The target was a DUF3253 domain-containing protein from Fodinicurvata, possibly a single domain of a longer chain. The binding site combined a helical surface with neighbouring loops, and the binder was a 119-residue nanobody. All structures and outcomes described here were predicted by a model, and none was measured in an experiment.

Target sequence: MSREAPEPEKQNTALSEDGLDPLAETILELLRDAEPGKTITPTDAARTYAATRPEAKKSRELWRRYLPAARQQALFLARRGDITIYRRGVPQDPHAPVKGLIRLGLASPQS

Starting nanobody: QVKLEESGGGLVQAGRSLRLSCAASEHLSRHALTGWFRQAPGKERESVAVIFRSGRRMSYADSVKGRFTISRDNAKKTLYLQMNSLKPEDTAVYYCAAFRIDSPFTWSWGQGTQVTVSS

A model of the two together, with the target as the first chain:
């Protein structure tokens, strides 16, 4: 009998002051203090968020459980215009499916 | 590669306060999180408080919320833990730690400082 399905991915039901998911806040925190033009990955966000969780010491792989949510939150932020998703340096349409390795950067202020 | 050195530990009466400091060998601008962990005799090391690089977002263990405050001073390359209303159960070795995310994804640890709270 196989039982090794991971527990369901935990979504933080508490929202930040702006109504953002904690993973979205993590993405923005990582980008806001970076050098201009610096990008991060969804893995960076997932690993950082996992490191803040008390249960992190019980599983070194906890960040893997947050990775799908980190990608979802990146899409959400990109659709809002807060960030740009890049693939191989090329900006991606946030309203289309994005597969493969991506990087995230702050969007330029827009009118 | 960052070296972390804690100070400010010692023996203190319950109800009193103590401030821990952690000096970093280099700027912590490359570390997304820094924090304090502790390990009591016979127990596993546990997270006490972590703070994001920006200084605006923090996470605390439930057992210390309202009593402990983490902060960082990037210009001084120093992390602080203000510990108020200390209890005997706060007795532990306290470790400063920094989490780097631009490879490798690892925690760096200090050597620890002993905090002993007497009743």
């Amino acid at each position: 009998m196989s039982r090794e399905a991971p527990e369901p991915e935990k979504q933080n039901t508490a929202l930040s002051e702006d109504g953002l998911d904690p993973l979205a806040e993590t993405i923005l925190e990582l980008l806001r203090d970076a050098e201009p033009g610096k990008t991060i990955t969804p893995t960076d966000a997932a690993r950082t968020y996992a490191a803040t969780r008390p249960e992190a010491k019980k599983s070194r792989e906890l960040w893997r459980r947050y990775l799908p949510a980190a990608r979802q939150q990146a899409l959400f932020l990109a659709r809002r215009g807060d960030i740009t998703i890049y693939r191989r340096g090329v900006p991606q349409d946030p309203h289309a499916p994005v597969k493969g390795l991506i990087r995230l950067g702050l969007a330029s202020p827009q009118s | 590669q960052v070296k972390l050195e804690e100070s400010g530990g010692g023996l203190v009466q319950a109800g009193r306060s103590l401030r821990l400091s952690c000096a970093a060998s280099e700027h912590l601008s490359r570390h997304a999180l820094t924090g304090w962990f502790r390990q009591a005799p016979g127990k596993e090391r546990e997270s006490v408080a972590v703070i994001f690089r920006s200084g605006r977002r923090m996470s605390y263990a439930d057992s210390v919320k309202g009593r402990f405050t983490i902060s960082r001073d990037n210009a001084k390359k120093t992390l602080y833990l203000q510990m108020n209303s200390l209890k005997p159960e706060d007795t532990a070795v306290y470790y400063c730690a920094a989490f780097r995310i631009d490879s490798p994804f690892t925690w760096s640890w200090g050597q620890g400082t002993q905090v002993t709270v007497s009743s």

The site included target Glu25, Thr26, Glu29, Leu30, Thr43, Asp44, Arg47, Thr48, Ala51 and Thr52 in helices, and Arg32 and Asp33 in a loop. Residues are numbered sequentially along each chain, without an antibody numbering scheme. Each step mutated the parent sequence, meaning the best nanobody up to that point.

## Step 1: Phe52→Thr

Against the parent sequence, the Phe52→Thr variant was predicted to bind far worse. In the binder's CDR2, Phe52 had rested against target Thr26, Glu29, Thr48 and Thr52, whereas the variant could not be placed reliably. A small polar side chain probably could not cover the surface spanned by the ring.

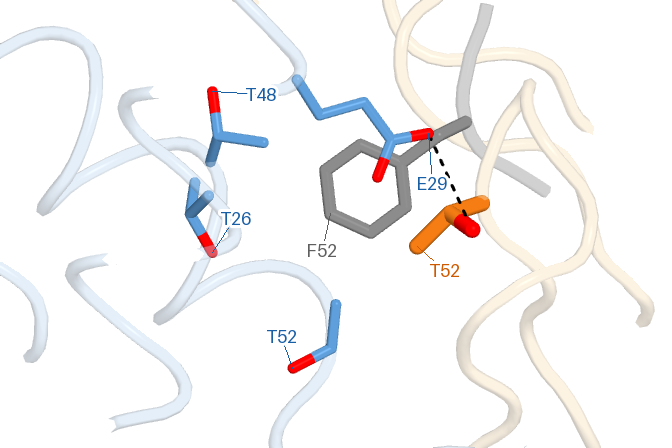
Phe52→Thr beside target Thr26, Glu29, Thr48 and Thr52, with the old side chain gray, the new one orange and target residues blue. Only one of the repeated predictions is pictured each time, with dashes for its possible hydrogen bonds; the description keeps to bonds found in a majority of the models.

## Step 2: Arg56→Trp

In silico, Arg56→Trp in CDR2 sharply lowered affinity. Arg56 had sat near the like charge of target Arg32, yet replacing it left no dependable binding mode. The contacts did not explain the loss, although the bulky indole may have been hard to accommodate.

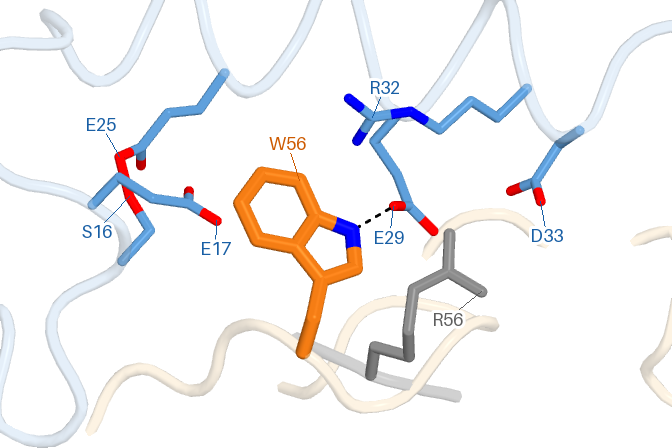
Arg56→Trp near target Glu29, Arg32 and Asp33.

## Step 3: Arg57→Asp

With Arg57→Asp, modelled binding fell steeply. This CDR2 arginine had hydrogen-bonded to target Thr26 and lain against Glu29; with aspartate, the complex became uncertain. Bringing a negative charge towards target Glu25 and Glu29 was plausibly repulsive.

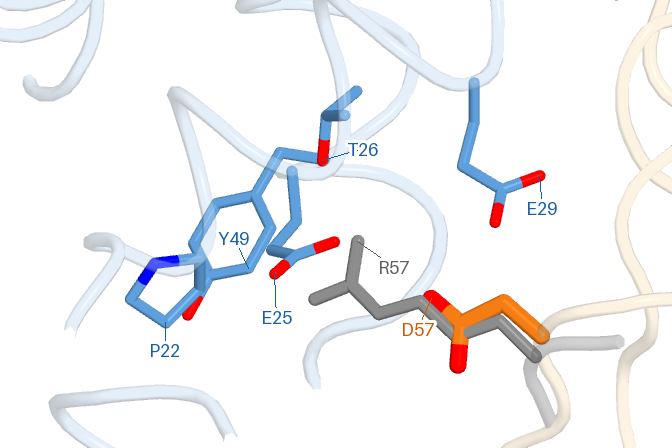
Arg57→Asp near target Glu25, Thr26 and Glu29.

## Step 4: Phe99→Trp

Introducing Phe99→Trp into CDR3 greatly raised predicted affinity. Tryptophan kept the phenylalanine's packing against target Arg47 and Ala51, and added both packing and a hydrogen bond to Thr48. The nanobody also shifted on the target, so the gain may have come from the new placement rather than from any one contact. This variant became the parent sequence.

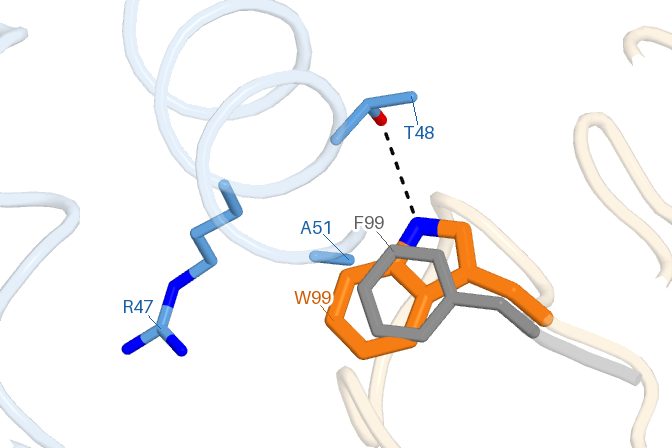
Phe99→Trp beside target Arg47, Thr48 and Ala51.

## Step 5: Arg57→Leu

Carrying Arg57→Leu, the nanobody was expected to bind less readily. In the shifted complex, Arg57 lay along target Glu25 and Glu29, while leucine only grazed Glu29. A long, positively charged side chain appeared to suit this acidic patch better than a shorter hydrocarbon.

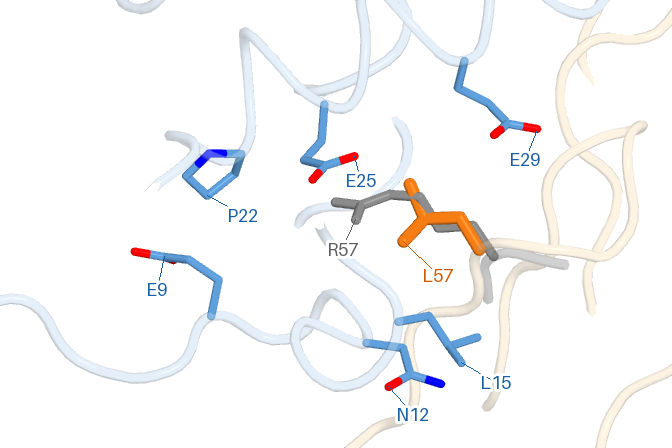
Arg57→Leu near target Glu25 and Glu29.

## Step 6: Phe52→His

The Phe52→His variant was judged far worse than the parent sequence in computed binding. Histidine traded packing against target Thr26, Glu29 and Thr52 for a hydrogen bond to Glu29. Binder Ile101 gained contact with target Asp33, but binder Ser54 lost its hydrogen bond to Glu29 and Phe105 left target Arg47. A smaller, polar ring seemed a poor substitute for phenyl.

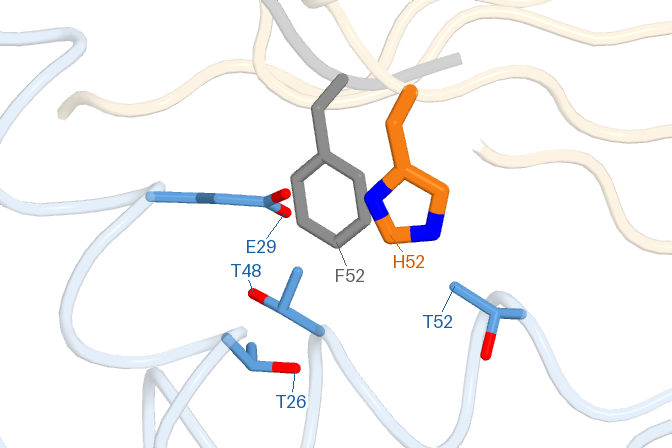
Phe52→His beside target Thr26, Glu29, Thr48 and Thr52.

## Step 7: Phe52→Met

The model indicated that Phe52→Met should lower affinity substantially. No trustworthy arrangement replaced the one in which the ring met target Thr26, Glu29 and Thr52. Methionine is hydrophobic but flexible, which suggested that this position also needed a rigid, flat shape.

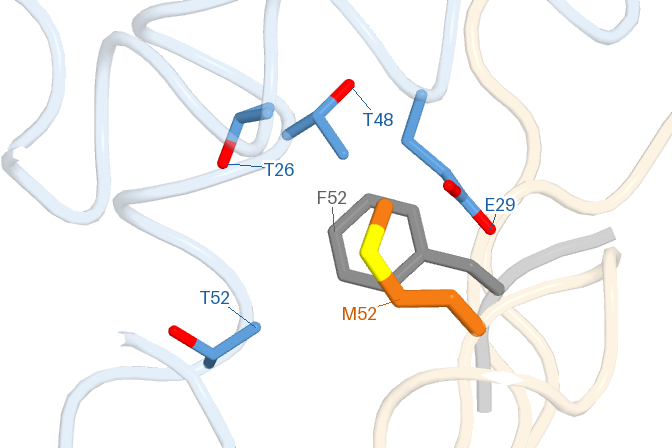
Phe52→Met beside target Thr26, Glu29, Thr48 and Thr52.

## Step 8: Ser59→Thr

Predicted binding stayed about level with Ser59→Thr. The CDR2 serine had brushed target Thr52 and Arg53, and threonine brushed only Thr52, while binder Val50 lost its packing on that residue. The position was probably too peripheral for an extra methyl group to matter, and the mutation was not retained.

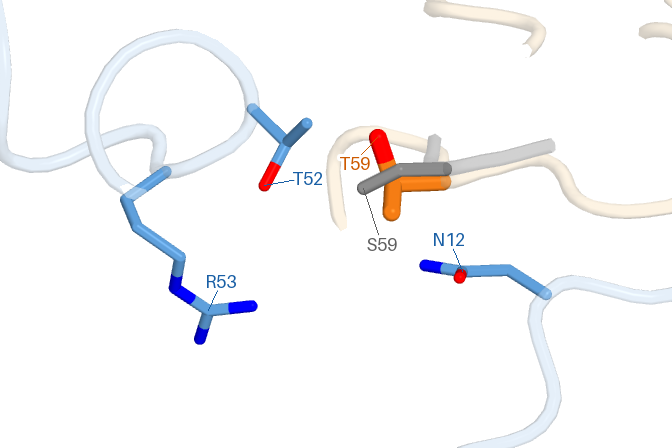
Ser59→Thr near target Thr52 and Arg53.

## Step 9: Ser54→His

Placing Ser54→His in CDR2 reduced computed affinity. Serine had hydrogen-bonded to target Glu29; histidine instead leaned on Arg32 and bonded to Asp33, and binder Arg57 gained a hydrogen bond to target Thr26. These additions apparently did not compensate for losing the short link to Glu29.

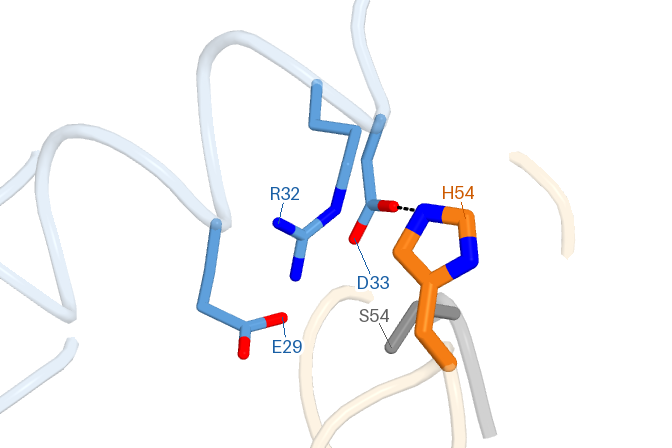
Ser54→His beside target Glu29, Arg32 and Asp33.

## Step 10: Val50→Tyr

With Val50→Tyr in CDR2, the modelled nanobody bound less readily. Both side chains packed against target Thr52, so the larger one found no new partner. Crowding was possible, but the contacts offered no clear explanation.

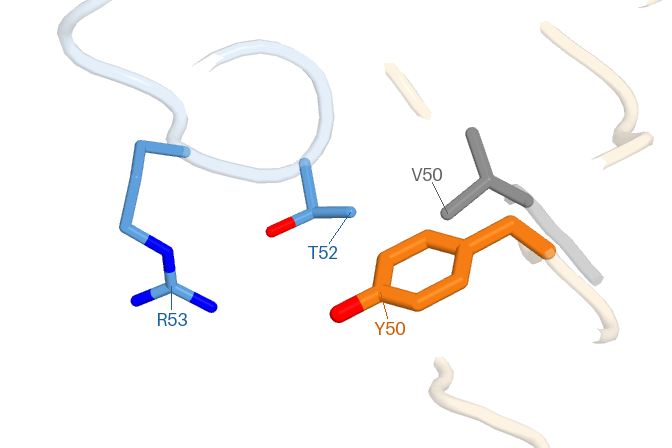
Val50→Tyr near target Thr52 and Arg53.

## Step 11: Phe52→Leu

Set against the parent sequence, Phe52→Leu was predicted to bind much more weakly. The ring's contacts with target Thr26, Glu29 and Thr52 again gave way to an unresolved complex. Like methionine, branched leucine was hydrophobic without being flat, reinforcing the inference that shape mattered here.

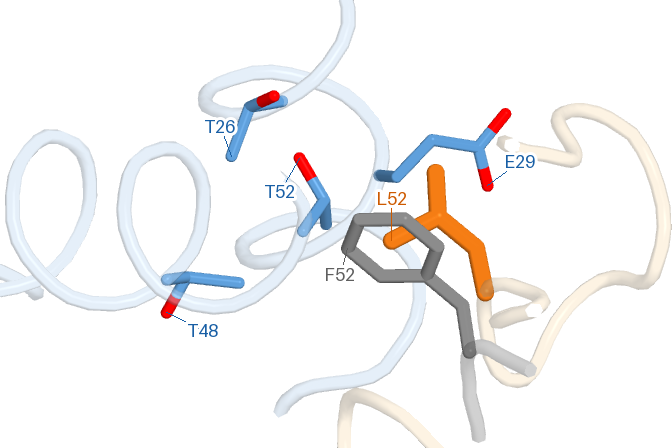
Phe52→Leu beside target Thr26, Glu29, Thr48 and Thr52.

## Step 12: Arg57→Tyr

In silico, Arg57→Tyr lowered affinity. Tyrosine abandoned target Glu25 and Glu29, settled against Asn12, Pro22 and Thr52, and hydrogen-bonded to the Asn12 backbone. As with aspartate and leucine, the likely cost was the loss of a positive side chain beside the glutamates.

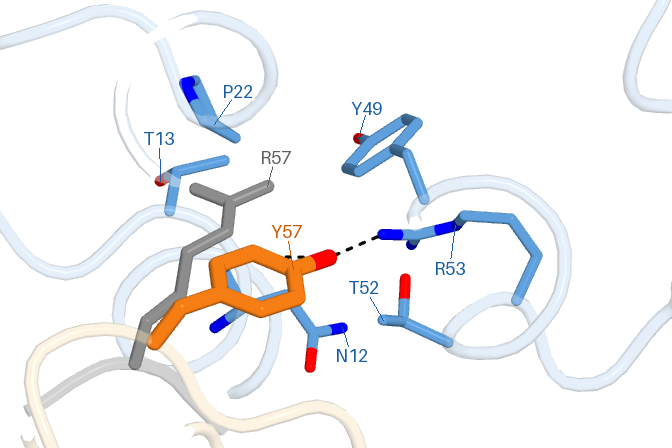
Arg57→Tyr near target Asn12, Pro22 and Thr52, with the old binder laid onto the new pose.

## Step 13: Trp99→Leu

Modelled binding held roughly steady with Trp99→Leu. Leucine made only glancing contact with target Thr48, giving up the hydrogen bond and the packing on Arg47 and Ala51. Binder Leu33 and Trp107 also lost contact with target Thr48 and Ala51, respectively.

New interactions may have offset these losses: binder Arg53 bonded to the target Arg32 backbone, binder Ile101 met target Ile40, and binder Asp102 formed a salt bridge with target Lys38. The parent sequence kept tryptophan.

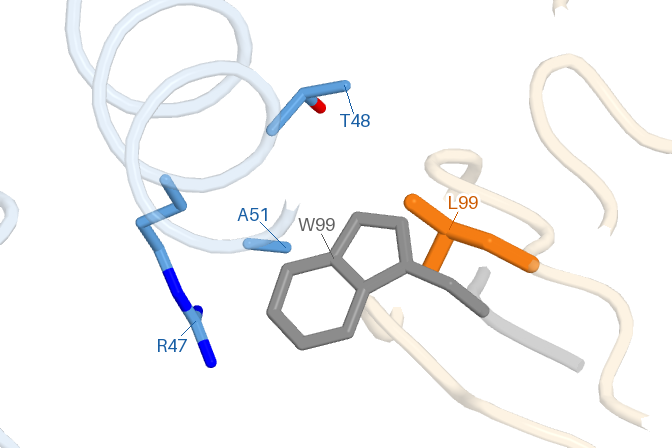
Trp99→Leu beside target Arg47, Thr48 and Ala51.

## Step 14: Phe105→Tyr

Introducing Phe105→Tyr into CDR3 raised predicted affinity. The ring still lay against target Asp44 and Arg47, but now also reached Thr43 and hydrogen-bonded to Asp44. The added hydroxyl probably suited this polar surface because it supplied a donor without sacrificing aromatic packing. The mutation joined Phe99→Trp in the parent sequence.

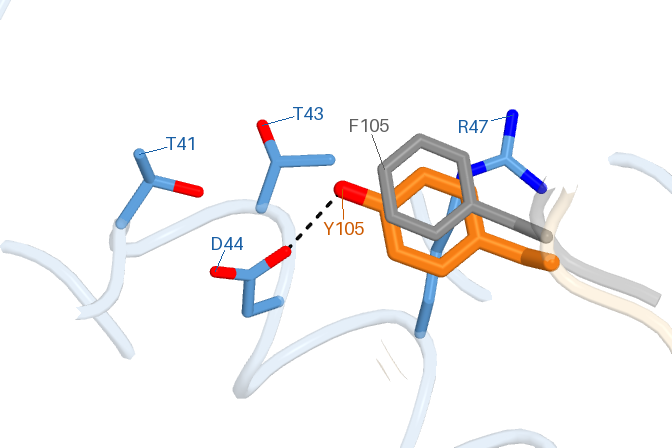
Phe105→Tyr beside target Thr41, Thr43, Asp44 and Arg47.

## Step 15: Arg100→Glu

Bearing Arg100→Glu, the nanobody was expected to bind more readily. Neither residue at this CDR3 position touched the target consistently. Elsewhere, binder Ala32 gained packing on target Leu30 and binder Phe52 on target Thr48, while binder Leu33 left target Ala51. The benefit was presumably indirect, through loop conformation or overall charge, and the mutation was carried forward.

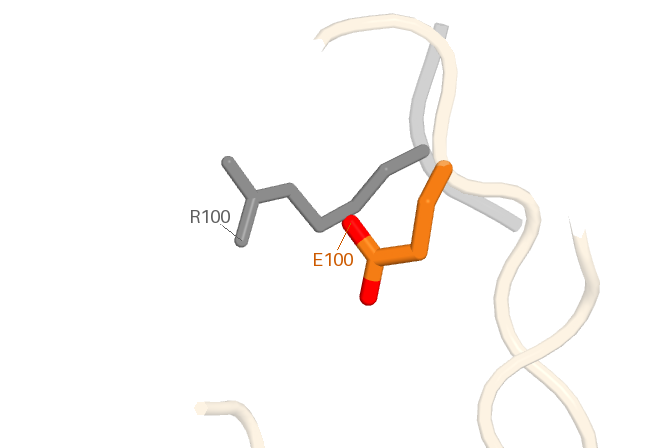
Arg100→Glu, with no target residue close enough to be drawn.

## Step 16: Arg53→Asp

The Arg53→Asp variant fell far below the parent sequence in computed binding. This CDR2 arginine had hydrogen-bonded to the backbone of target Glu29 and Arg32 and lain against Asp33. Aspartate could not donate those bonds and placed a like charge beside Asp33, which together probably explained the loss. Binder Ser54 gained a backbone hydrogen bond to that aspartate, but binder Ala32, Val50 and Phe52 lost packing on target Leu30, Thr52 and Thr48, respectively.

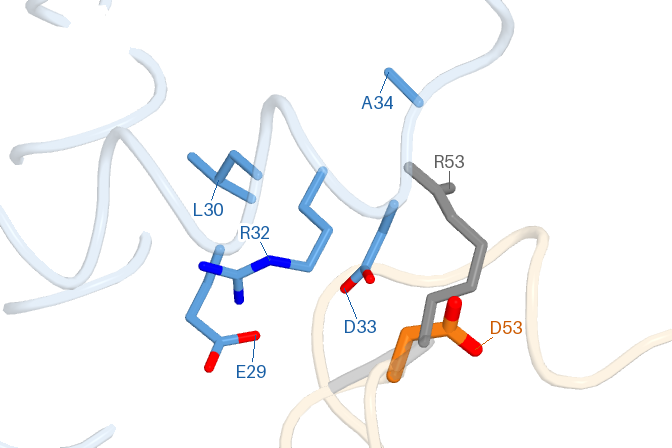
Arg53→Asp beside target Glu29, Arg32 and Asp33.

## Step 17: Trp99→Phe

According to the model, Trp99→Phe should leave affinity about unchanged. Phenylalanine preserved the packing on target Arg47, Thr48 and Ala51 without the hydrogen bond to Thr48. That bond therefore seemed dispensable in this background, despite the large gain when tryptophan was first introduced. Trp99 remained in the parent sequence.

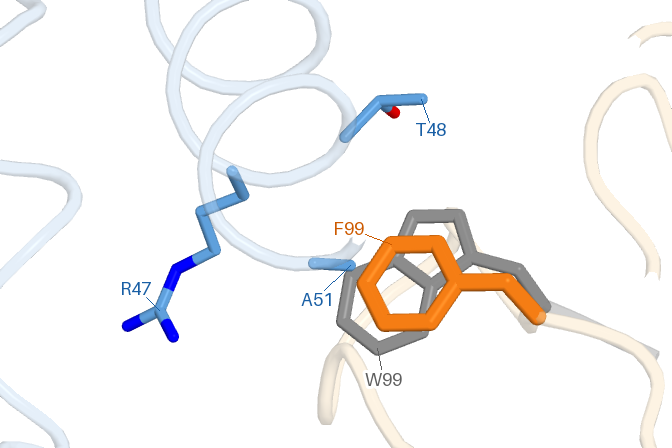
Trp99→Phe beside target Arg47, Thr48 and Ala51.

## Step 18: Ser54→Gly

With Ser54→Gly, predicted binding dropped sharply, and the mutation was discarded. Serine had held target Glu29 through side-chain and backbone hydrogen bonds, whereas glycine scarcely reached Glu29 or Asp33. Binder Ala32 and Val50 lost their packing, and binder Arg53 its bond to the target Arg32 backbone. Removing the hydroxyl and increasing flexibility may have loosened the whole loop.

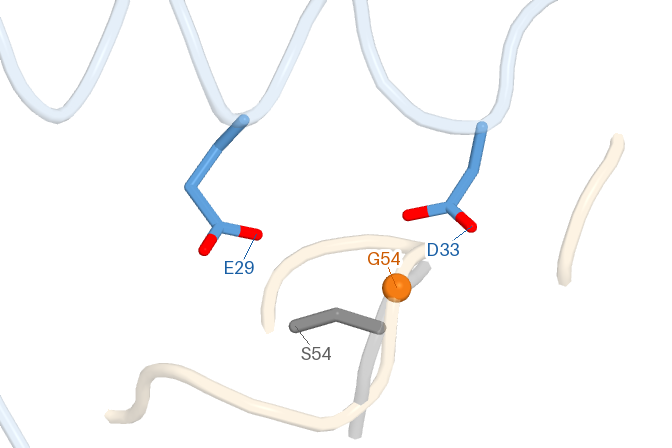
Ser54→Gly near target Glu29 and Asp33.

## The resulting design

The best design carried Phe99→Trp + Arg100→Glu + Phe105→Tyr, all in CDR3. Its interface was modelled with confidence, and it was predicted to bind far better than the starting nanobody.

Final nanobody: QVKLEESGGGLVQAGRSLRLSCAASEHLSRHALTGWFRQAPGKERESVAVIFRSGRRMSYADSVKGRFTISRDNAKKTLYLQMNSLKPEDTAVYYCAAWEIDSPYTWSWGQGTQVTVSS

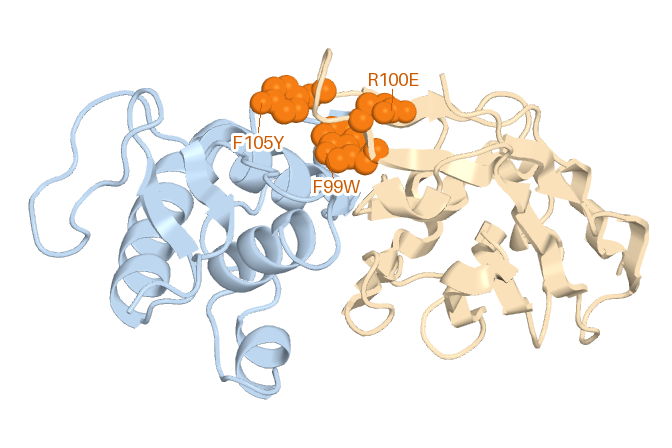
The final complex, with the target pale blue, the binder pale orange and the side chains that differ from the start as orange spheres.

## What the target favoured

The predictions favoured a conserved CDR2 around target Glu29. Binder position 52 needed phenylalanine, since polar and aliphatic replacements all fared much worse. Position 54 preferred a small hydroxyl side chain bonded to Glu29. Arginine suited position 53, against the target backbone and Asp33, and position 57, beside Glu25 and Glu29.

In CDR3, the predictions favoured tyrosine at binder position 105, combining packing with a hydrogen bond to target Asp44. Position 99, facing target Arg47, Thr48 and Ala51, gained from tryptophan but later tolerated leucine and phenylalanine. Glutamate was preferred to arginine at position 100 without any steady contact of its own.

The changes to avoid, on this computed evidence, were negative charge at binder positions 53 and 57, neutral replacements for Arg57, loss of Phe52 or Ser54, and bulky aromatics at positions 50 and 56.